User: The target is the mRNA interferase RelE from Bacillota.

Target sequence: MEWEVEWTDDSRKDLKELDGSLRKQVLQAIKKVKKNPVSIFKNGYGKPLGNKNNVDLTGLYKVVLKKSGIRIVYELVELDGKMTIIVIGARKDEQVYKEAYKRITSQK

Starting minibinder: ETILQREMKRGNFGDLGTLLNDSELVILIREIMIARGSGDIDAKVEYFKTFTRKDQVRILQETLEIIKAAQ

Here is the predicted structure of the unmutated complex.
């Protein structure tokens, strides 16, 4: 089963700000991850997030591209089979988590 | 009998946080991953250990519910 990838305006901007080589790596990673984006504890690719660094990211997942150090944070809408890309960045985990929290709380 | 076998017999996961100590939570997630044929189990266990106790319990409850539903 393959999940449908959705983008926000913010995550599209993140993708466009990457250089071409990194953008290609991110897109290839997403193509792989969308085949099974569920929790690593359920044999998926996604590392679940929780209450991290004084922010609650329950329901979000991340993957880390080890070669480039890029983090991709996404949300799953299981009823629709959709994975929504929230943040892409070469930032440290703390900065990425704060940005993800900002974006998900501003979407309301 | 493994912790996983015992908890699956109980079939109600609401009390995991009360019934299991910290080391048993870690043993349980490892047993689940072994039973599910996961790769990179040691690395995943180390990631699991980085969660708060509350999040560890939540992760276990969610995973056990999926296993129960698949039976």
């Amino acid at each position: 089963m393959e999940w449908e990838v959705e983008w926000t305006d913010d995550s599209r901007k993140d993708l466009k700000e990457l250089d071409g080589s990194l953008r290609k790596q991110v897109l290839q990673a997403i193509k792989k991850v969308k085949k099974n984006p569920v929790s690593i504890f359920k044999n998926g690719y996604g590392k679940p997030l929780g209450n991290k660094n004084n922010v609650d990211l329950t329901g979000l997942y991340k993957v880390v591209l080890k070669k480039s150090g890029i983090r991709i944070v996404y949300e799953l809408v299981e009823l629709d089979g959709k994975m929504t890309i929230i943040v892409i960045g070469a930032r440290k985990d703390e900065q990425v988590y704060k940005e993800a929290y900002k974006r998900i709380t501003s979407q309301k | 009998e493994t912790i996983l076998q015992r908890e699956m017999k109980r079939g109600n996961f609401g009390d995991l946080g009360t019934l299991l100590n910290d080391s048993e939570l870690v043993i349980l997630i490892r047993e689940i991953m072994i039973a599910r044929g996961s790769g990179d189990i040691d690395a995943k266990v180390e990631y699991f250990k980085t969660f708060t106790r509350k999040d560890q319990v939540r992760i276990l409850q969610e995973t056990l519910e999926i296993i129960k539903a698949a039976q």

Expert: All structures and binding outcomes here are computed predictions, and none comes from an assay.

User: What happens with tyrosine in place of the binder's Phe51?

Expert: The mutant scores below the starting sequence, which remains the parent. Phe51, in a loop, rests against the target's Pro48 and Leu49. Tyrosine trades Leu49 for Phe41 and hydrogen-bonds to the Pro48 backbone, while the binder's Tyr47 loses its own bond to that backbone and its contact with Phe41. The added hydroxyl may crowd this spot.

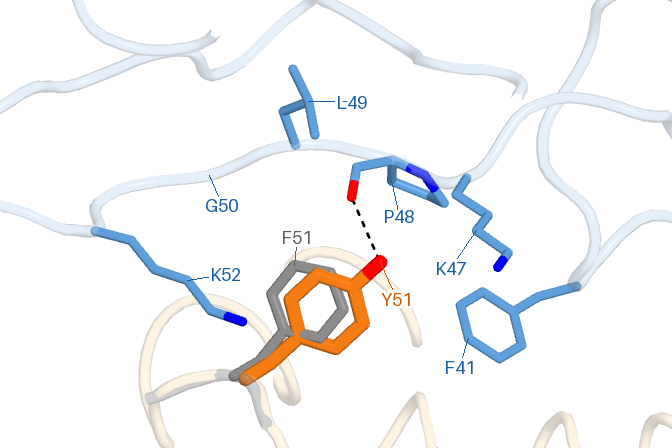
Tyrosine in place of Phe51 near the target's Phe41, Pro48 and Leu49, with the old side chain gray, the new one orange and target residues blue. Each close-up shows one of several predicted models, with close polar atoms joined by dashes; the text counts only contacts that most of the models share.

User: And glutamine in place of Met33?

Expert: This swap is predicted to stabilize the complex and joins the parent sequence. Methionine, on helix 2, only packs against the target's Phe41. Glutamine keeps that contact and hydrogen-bonds to the Phe41 backbone, so its amide probably helps anchor this target loop. The binder's Arg36 and Lys44 also gain bonds to the backbone of the target's Lys42 and Ile40, respectively, though its Thr50 loses one to the target's Lys52.

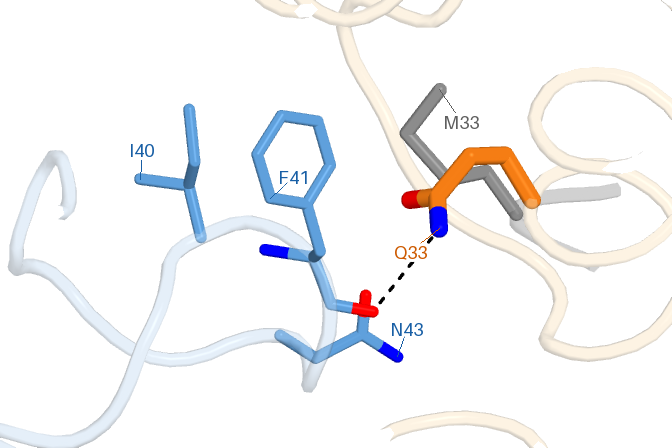
Glutamine in place of Met33, beside the target's Ile40, Phe41 and Asn43.

User: How does valine do in place of Phe48?

Expert: It scores far below the parent sequence. Both side chains reach the target's Phe41 from helix 3, but the small, branched valine probably leaves a gap where the ring was. The binder's Arg36 also loses hold of the target's Lys42, and its Phe51 leaves the target's Leu49.

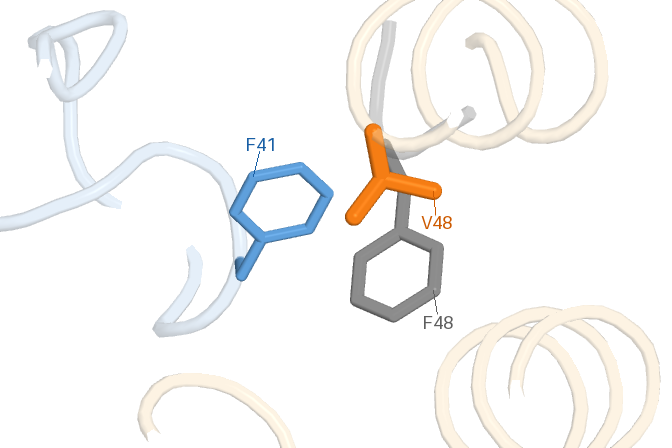
Valine in place of Phe48, with the target's Phe41.

User: What about aspartate in place of Thr63?

Expert: The swap is predicted to be harmless but no gain, so threonine stays. Either residue, on helix 4, only grazes the target's Phe41 and Lys42, which may be why the charge is tolerated. Elsewhere, the binder's Arg36 moves its backbone-directed bond from Lys42 to Phe41, and its Lys44 bonds to the target's Asn43.

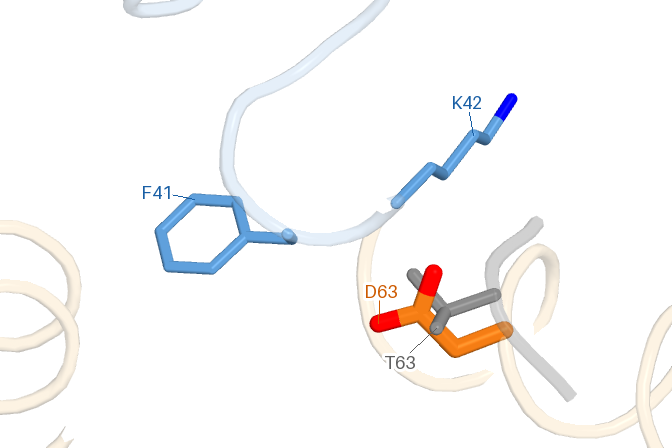
Aspartate in place of Thr63, near the target's Phe41 and Lys42.

User: Suppose methionine goes in place of Arg36.

Expert: That mutant is expected to be a stronger binder and becomes the parent sequence. Methionine, on helix 2, gives up arginine's hydrogen bond to the backbone of the target's Lys42, but still packs on that residue and keeps its own backbone bond to the target's Asn43. Removing a positive charge beside a lysine plausibly eases repulsion. The binder's Lys44 also gains a bond to Asn43, and its Thr63 settles against the target's Phe41.

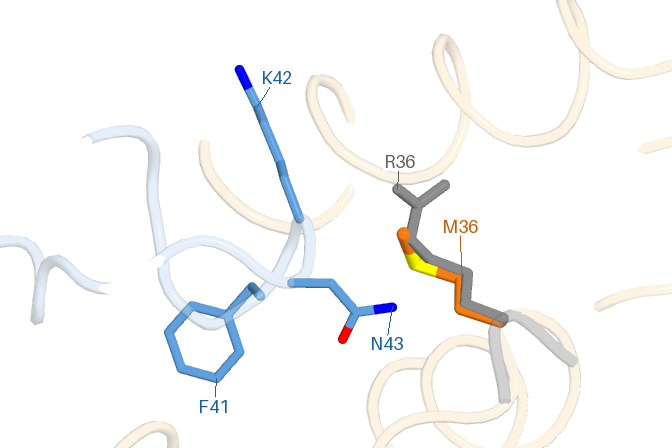
Methionine in place of Arg36, with the target's Phe41, Lys42 and Asn43.

User: Does aspartate in place of Glu62 matter?

Expert: It scores level with the parent sequence, which keeps glutamate. Both acids, on helix 4, just brush the target's Lys42. Shortening the side chain preserves the charge and seems to disturb little.

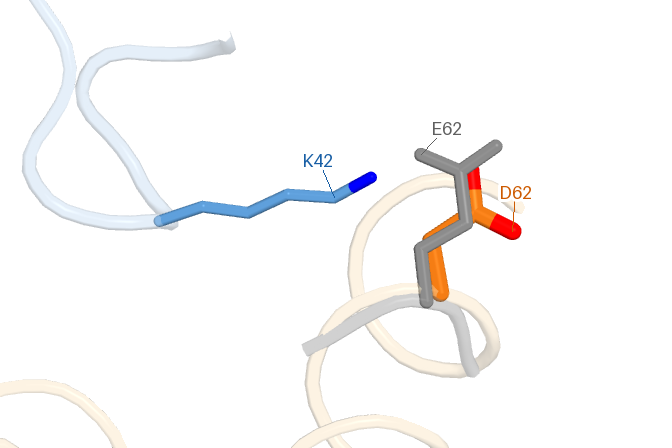
Aspartate in place of Glu62, near the target's Lys42.

User: What does glutamine in place of Tyr47 do?

Expert: It is predicted to destabilize the complex severely. From helix 3, tyrosine lies against the target's Phe41, Lys47 and Pro48 and hydrogen-bonds to the Pro48 backbone. Glutamine only skims the target's Ile40 and Lys47, apparently lacking the ring's breadth and the hydroxyl's reach. A new contact between the binder's Asp55 and the target's Gly50 does not compensate.

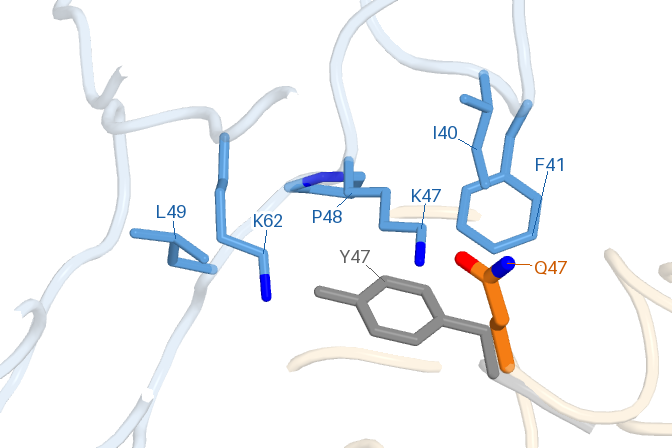
Glutamine in place of Tyr47, among the target's Ile40, Phe41, Lys47 and Pro48.

User: And tyrosine in place of Glu62?

Expert: A much weaker binder is expected. Glutamate's light touch on the target's Lys42 gives way to a hydrogen bond with the target's Glu78, and the binder's Thr63 comes off the target's Phe41. Since aspartate is tolerated here, the likely trouble is the ring's bulk or the loss of negative charge near Lys42.

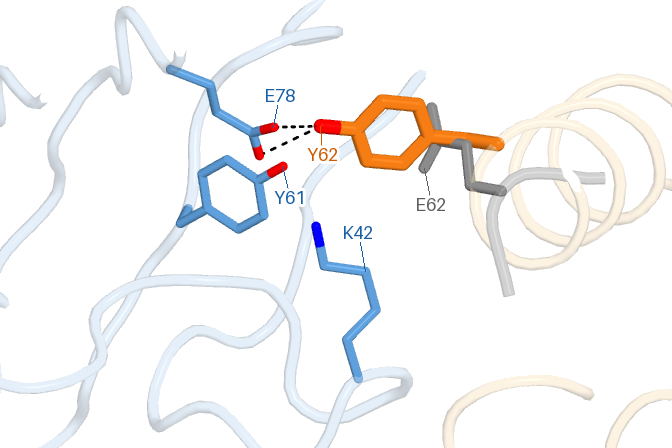
Tyrosine in place of Glu62, with the target's Lys42, Tyr61 and Glu78.

User: How about tryptophan in place of Phe51?

Expert: The prediction is that it is very harmful. In the current parent sequence, Phe51 touches the target's Phe41, Pro48 and Leu49. Tryptophan keeps Phe41 and Pro48 but misses Leu49. Together with the tyrosine result, this suggests little room for anything larger than phenylalanine.

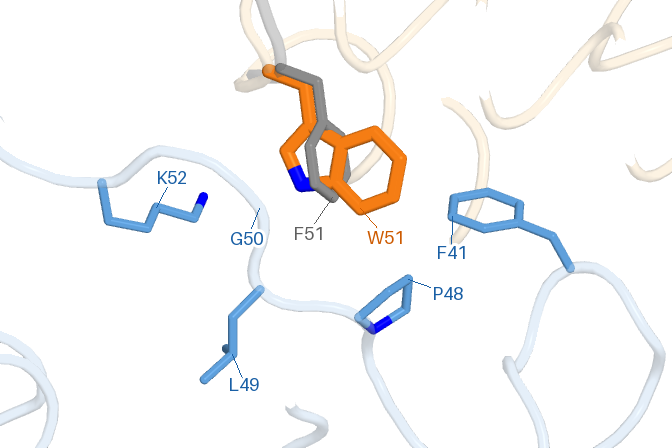
Tryptophan in place of Phe51, by the target's Phe41, Pro48 and Leu49.

User: What if asparagine goes in place of Tyr47?

Expert: The mutant falls far below the parent sequence. Tyrosine's packing and its bond to the backbone of the target's Pro48 give way to faint contact with the target's Ile40 and Phe41, and the binder's Thr63 slips off Phe41. As with glutamine, an amide seems unable to stand in for the aromatic ring and its hydroxyl.

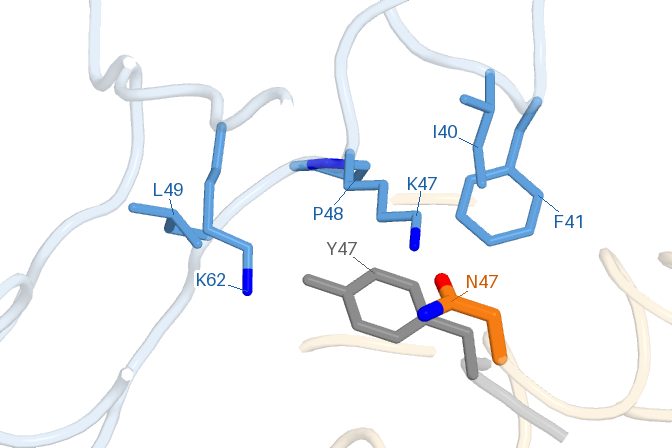
Asparagine in place of Tyr47, among the target's Ile40, Phe41, Lys47 and Pro48.

User: And valine in place of Phe51?

Expert: It is predicted to be harmless, though without benefit, so phenylalanine stays. Valine abandons the target's Phe41, Pro48 and Leu49 and merely grazes its Lys52. The binder's Asp55 picks up the target's Gly50, while its Met36 loses the bond to the target's Asn43. The contacts alone don't explain the even result, but it suggests that tyrosine and tryptophan suffer from their size more than from losing Leu49.

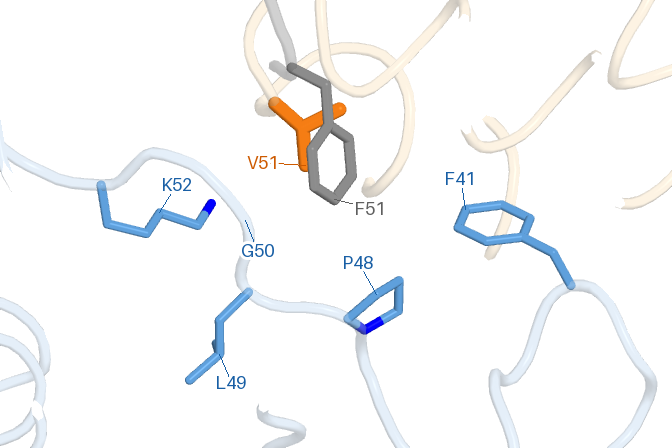
Valine in place of Phe51, near the target's Phe41, Pro48, Leu49 and Lys52.

User: What comes of asparagine in place of Arg58?

Expert: Predicted binding is essentially unchanged, and the parent sequence stands. The binder's arginine, on helix 4, leans on the target's Thr58, whereas asparagine makes no lasting contact. That packing therefore seems to contribute little.

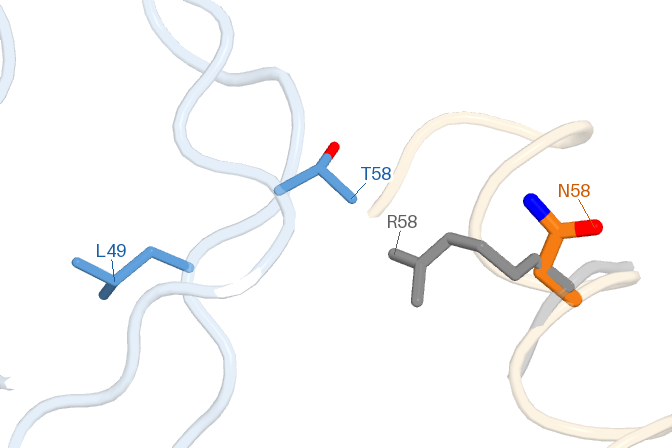
Asparagine in place of Arg58, with the target's Leu49 and Thr58.

User: Does glutamate in place of Ile34 change anything?

Expert: The two score about the same, so isoleucine is retained. Neither residue makes steady contact with the target from this spot on helix 2, which probably explains why so different a side chain is accepted.

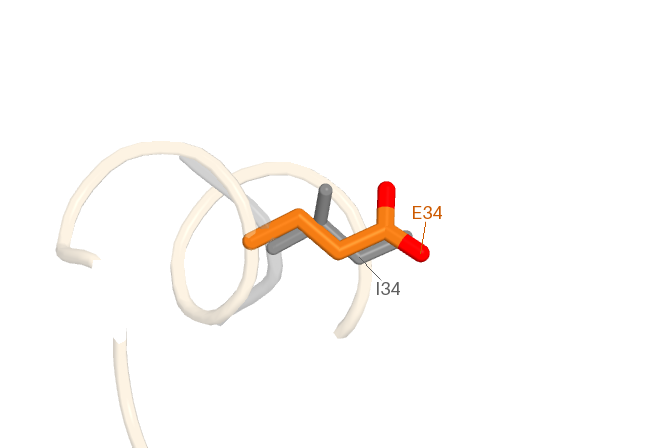
Glutamate in place of Ile34, with no target residue near enough to draw.

User: And serine in place of Thr50?

Expert: That swap is predicted to be neutral and is not carried forward. Both small hydroxyl side chains, on helix 3, hardly reach the target's Lys52, so threonine's methyl group appears dispensable. The binder's Thr63 loses its packing on the target's Phe41 at no evident cost.

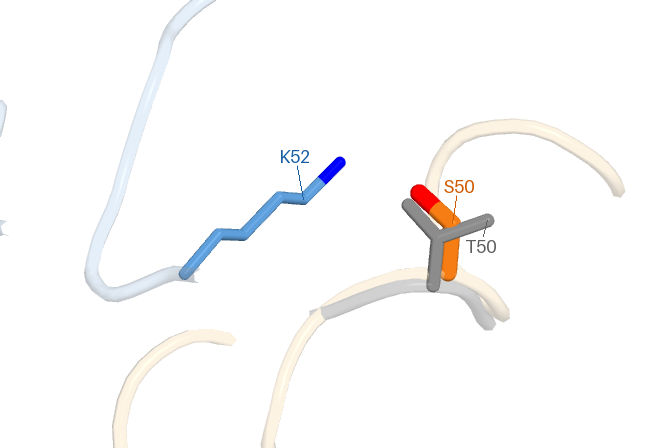
Serine in place of Thr50, near the target's Lys52.

User: How does lysine fare in place of Ile29?

Expert: It scores far below the parent sequence. Isoleucine, on helix 2, packs against the target's Phe41. The lysine mutant cannot be placed on the target with confidence, so its contacts are unknown. A charge in this hydrophobic spot could plausibly upset either the interface or the binder's own fold.

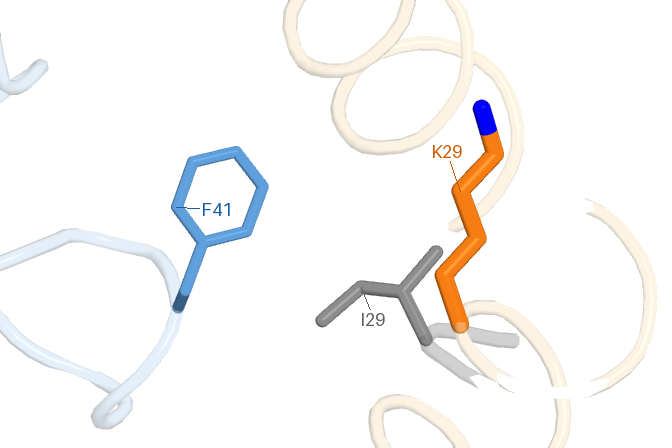
Lysine in place of Ile29, with the target's Phe41.

User: What about tyrosine in place of Ile59?

Expert: This mutant is expected to bind much more weakly. Isoleucine meets the target's Phe41 from helix 4. Tyrosine also reaches the target's Pro48, and the binder's Thr50 and Phe51 pick up the target's Lys52. However, the binder's Gln33 stops packing on Phe41, and its Arg58 leaves the target's Thr58. The larger ring probably distorts the fit around Phe41.

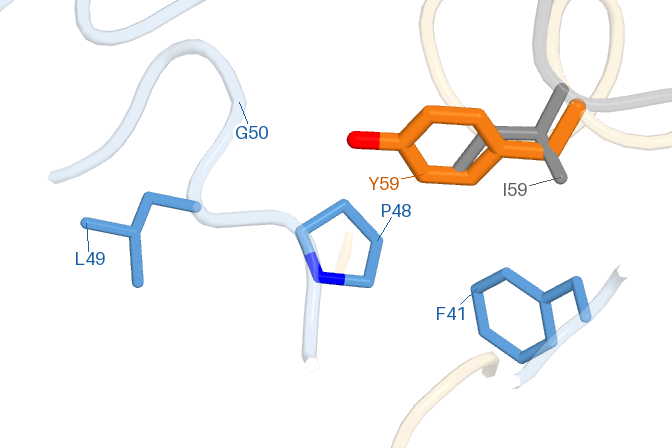
Tyrosine in place of Ile59, beside the target's Phe41, Pro48 and Leu49.

User: And tryptophan in place of Lys44?

Expert: It is predicted to destabilize the complex greatly. Lysine, on helix 3, lays its chain against the target's Ile40 and Phe41 and hydrogen-bonds to the Ile40 backbone and to Asn43. Tryptophan packs on the target's Ile40 and Lys47 but makes neither bond, and the binder's Thr63 leaves Phe41. The site seems to suit a slender, flexible hydrogen-bond donor.

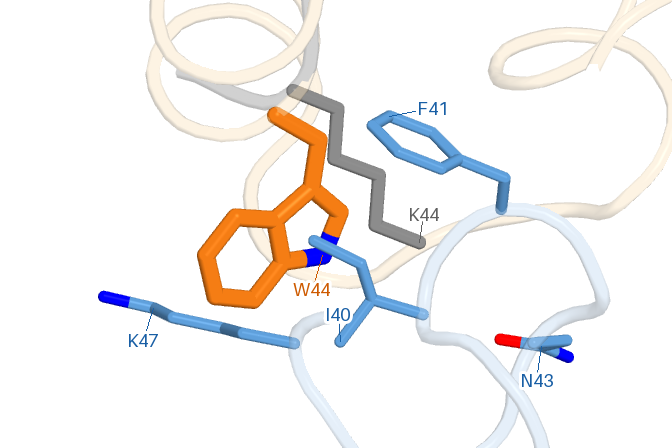
Tryptophan in place of Lys44, with the target's Ile40, Phe41, Asn43 and Lys47.

User: What happens with leucine in place of Gln33?

Expert: The swap is predicted to be harmful, so glutamine stays. Leucine still packs on the target's Phe41 but cannot bond to its backbone. Although the binder's Met36 gains packing on the target's Asn43, its Lys44 loses both its hydrogen bonds and its contact with Phe41. Methionine and leucine each trail glutamine, which points to the amide as the useful feature.

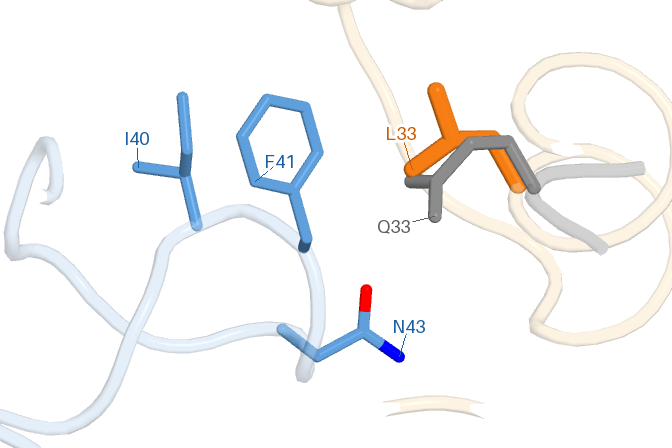
Leucine in place of Gln33, beside the target's Ile40, Phe41 and Asn43.

User: And leucine in place of Thr63?

Expert: It scores above the parent sequence and is kept. Both residues pack on the target's Phe41, but the larger, nonpolar leucine probably covers the ring better than threonine or aspartate can. The gain comes even though the binder's Met36 no longer packs on the target's Lys42.

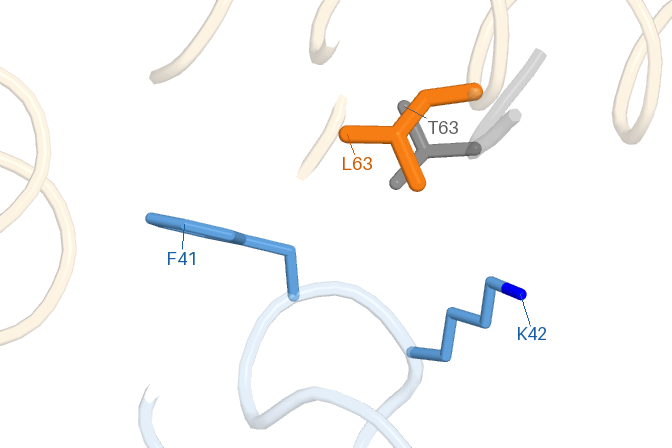
Leucine in place of Thr63, with the target's Phe41 and Lys42.

User: Which design comes out best overall?

Expert: The one combining Gln33, Met36 and Leu63. It scores far above the starting sequence, and its interface is predicted with confidence.

Final sequence: ETILQREMKRGNFGDLGTLLNDSELVILIREIQIAMGSGDIDAKVEYFKTFTRKDQVRILQELLEIIKAAQ

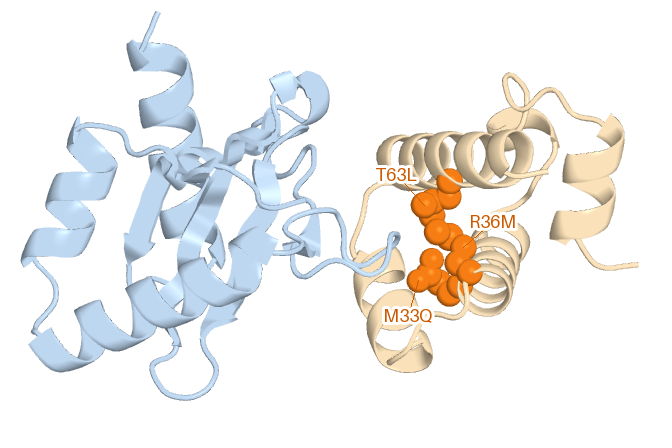
The whole final complex, with the target pale blue, the binder pale orange and side chains that differ from the start as orange spheres.

User: So what does this target want from a binder?

Expert: The predictions favor a snug, mostly hydrophobic pocket around the target's Phe41. On the binder, that means isoleucine at 29 and 59, phenylalanine at 48, leucine at 63, and tyrosine at 47, whose hydroxyl also reaches the backbone of the target's Pro48.

Around that pocket, they favor hydrogen-bond donors for the target's loop: the binder's Gln33 for the Phe41 backbone, and its Lys44 for the Ile40 backbone and Asn43. Near the target's Lys42, uncharged methionine is preferred to arginine at binder position 36, and either acid suits 62, where glutamate forms a salt bridge with that lysine in the final model. The binder's Ser38, Asp55 and Ile66 also make contact, but no swap probes them. Binder positions 34, 50 and 58 tolerate the swaps tried.

The predictions weigh against shrinking the binder's rings at 47 and 48, putting lysine at 29, or using a nonpolar residue at 33. They also disfavor bulky aromatics at 44, 59 and 62, and anything larger than phenylalanine at 51, even when the bigger side chain reaches new parts of the target.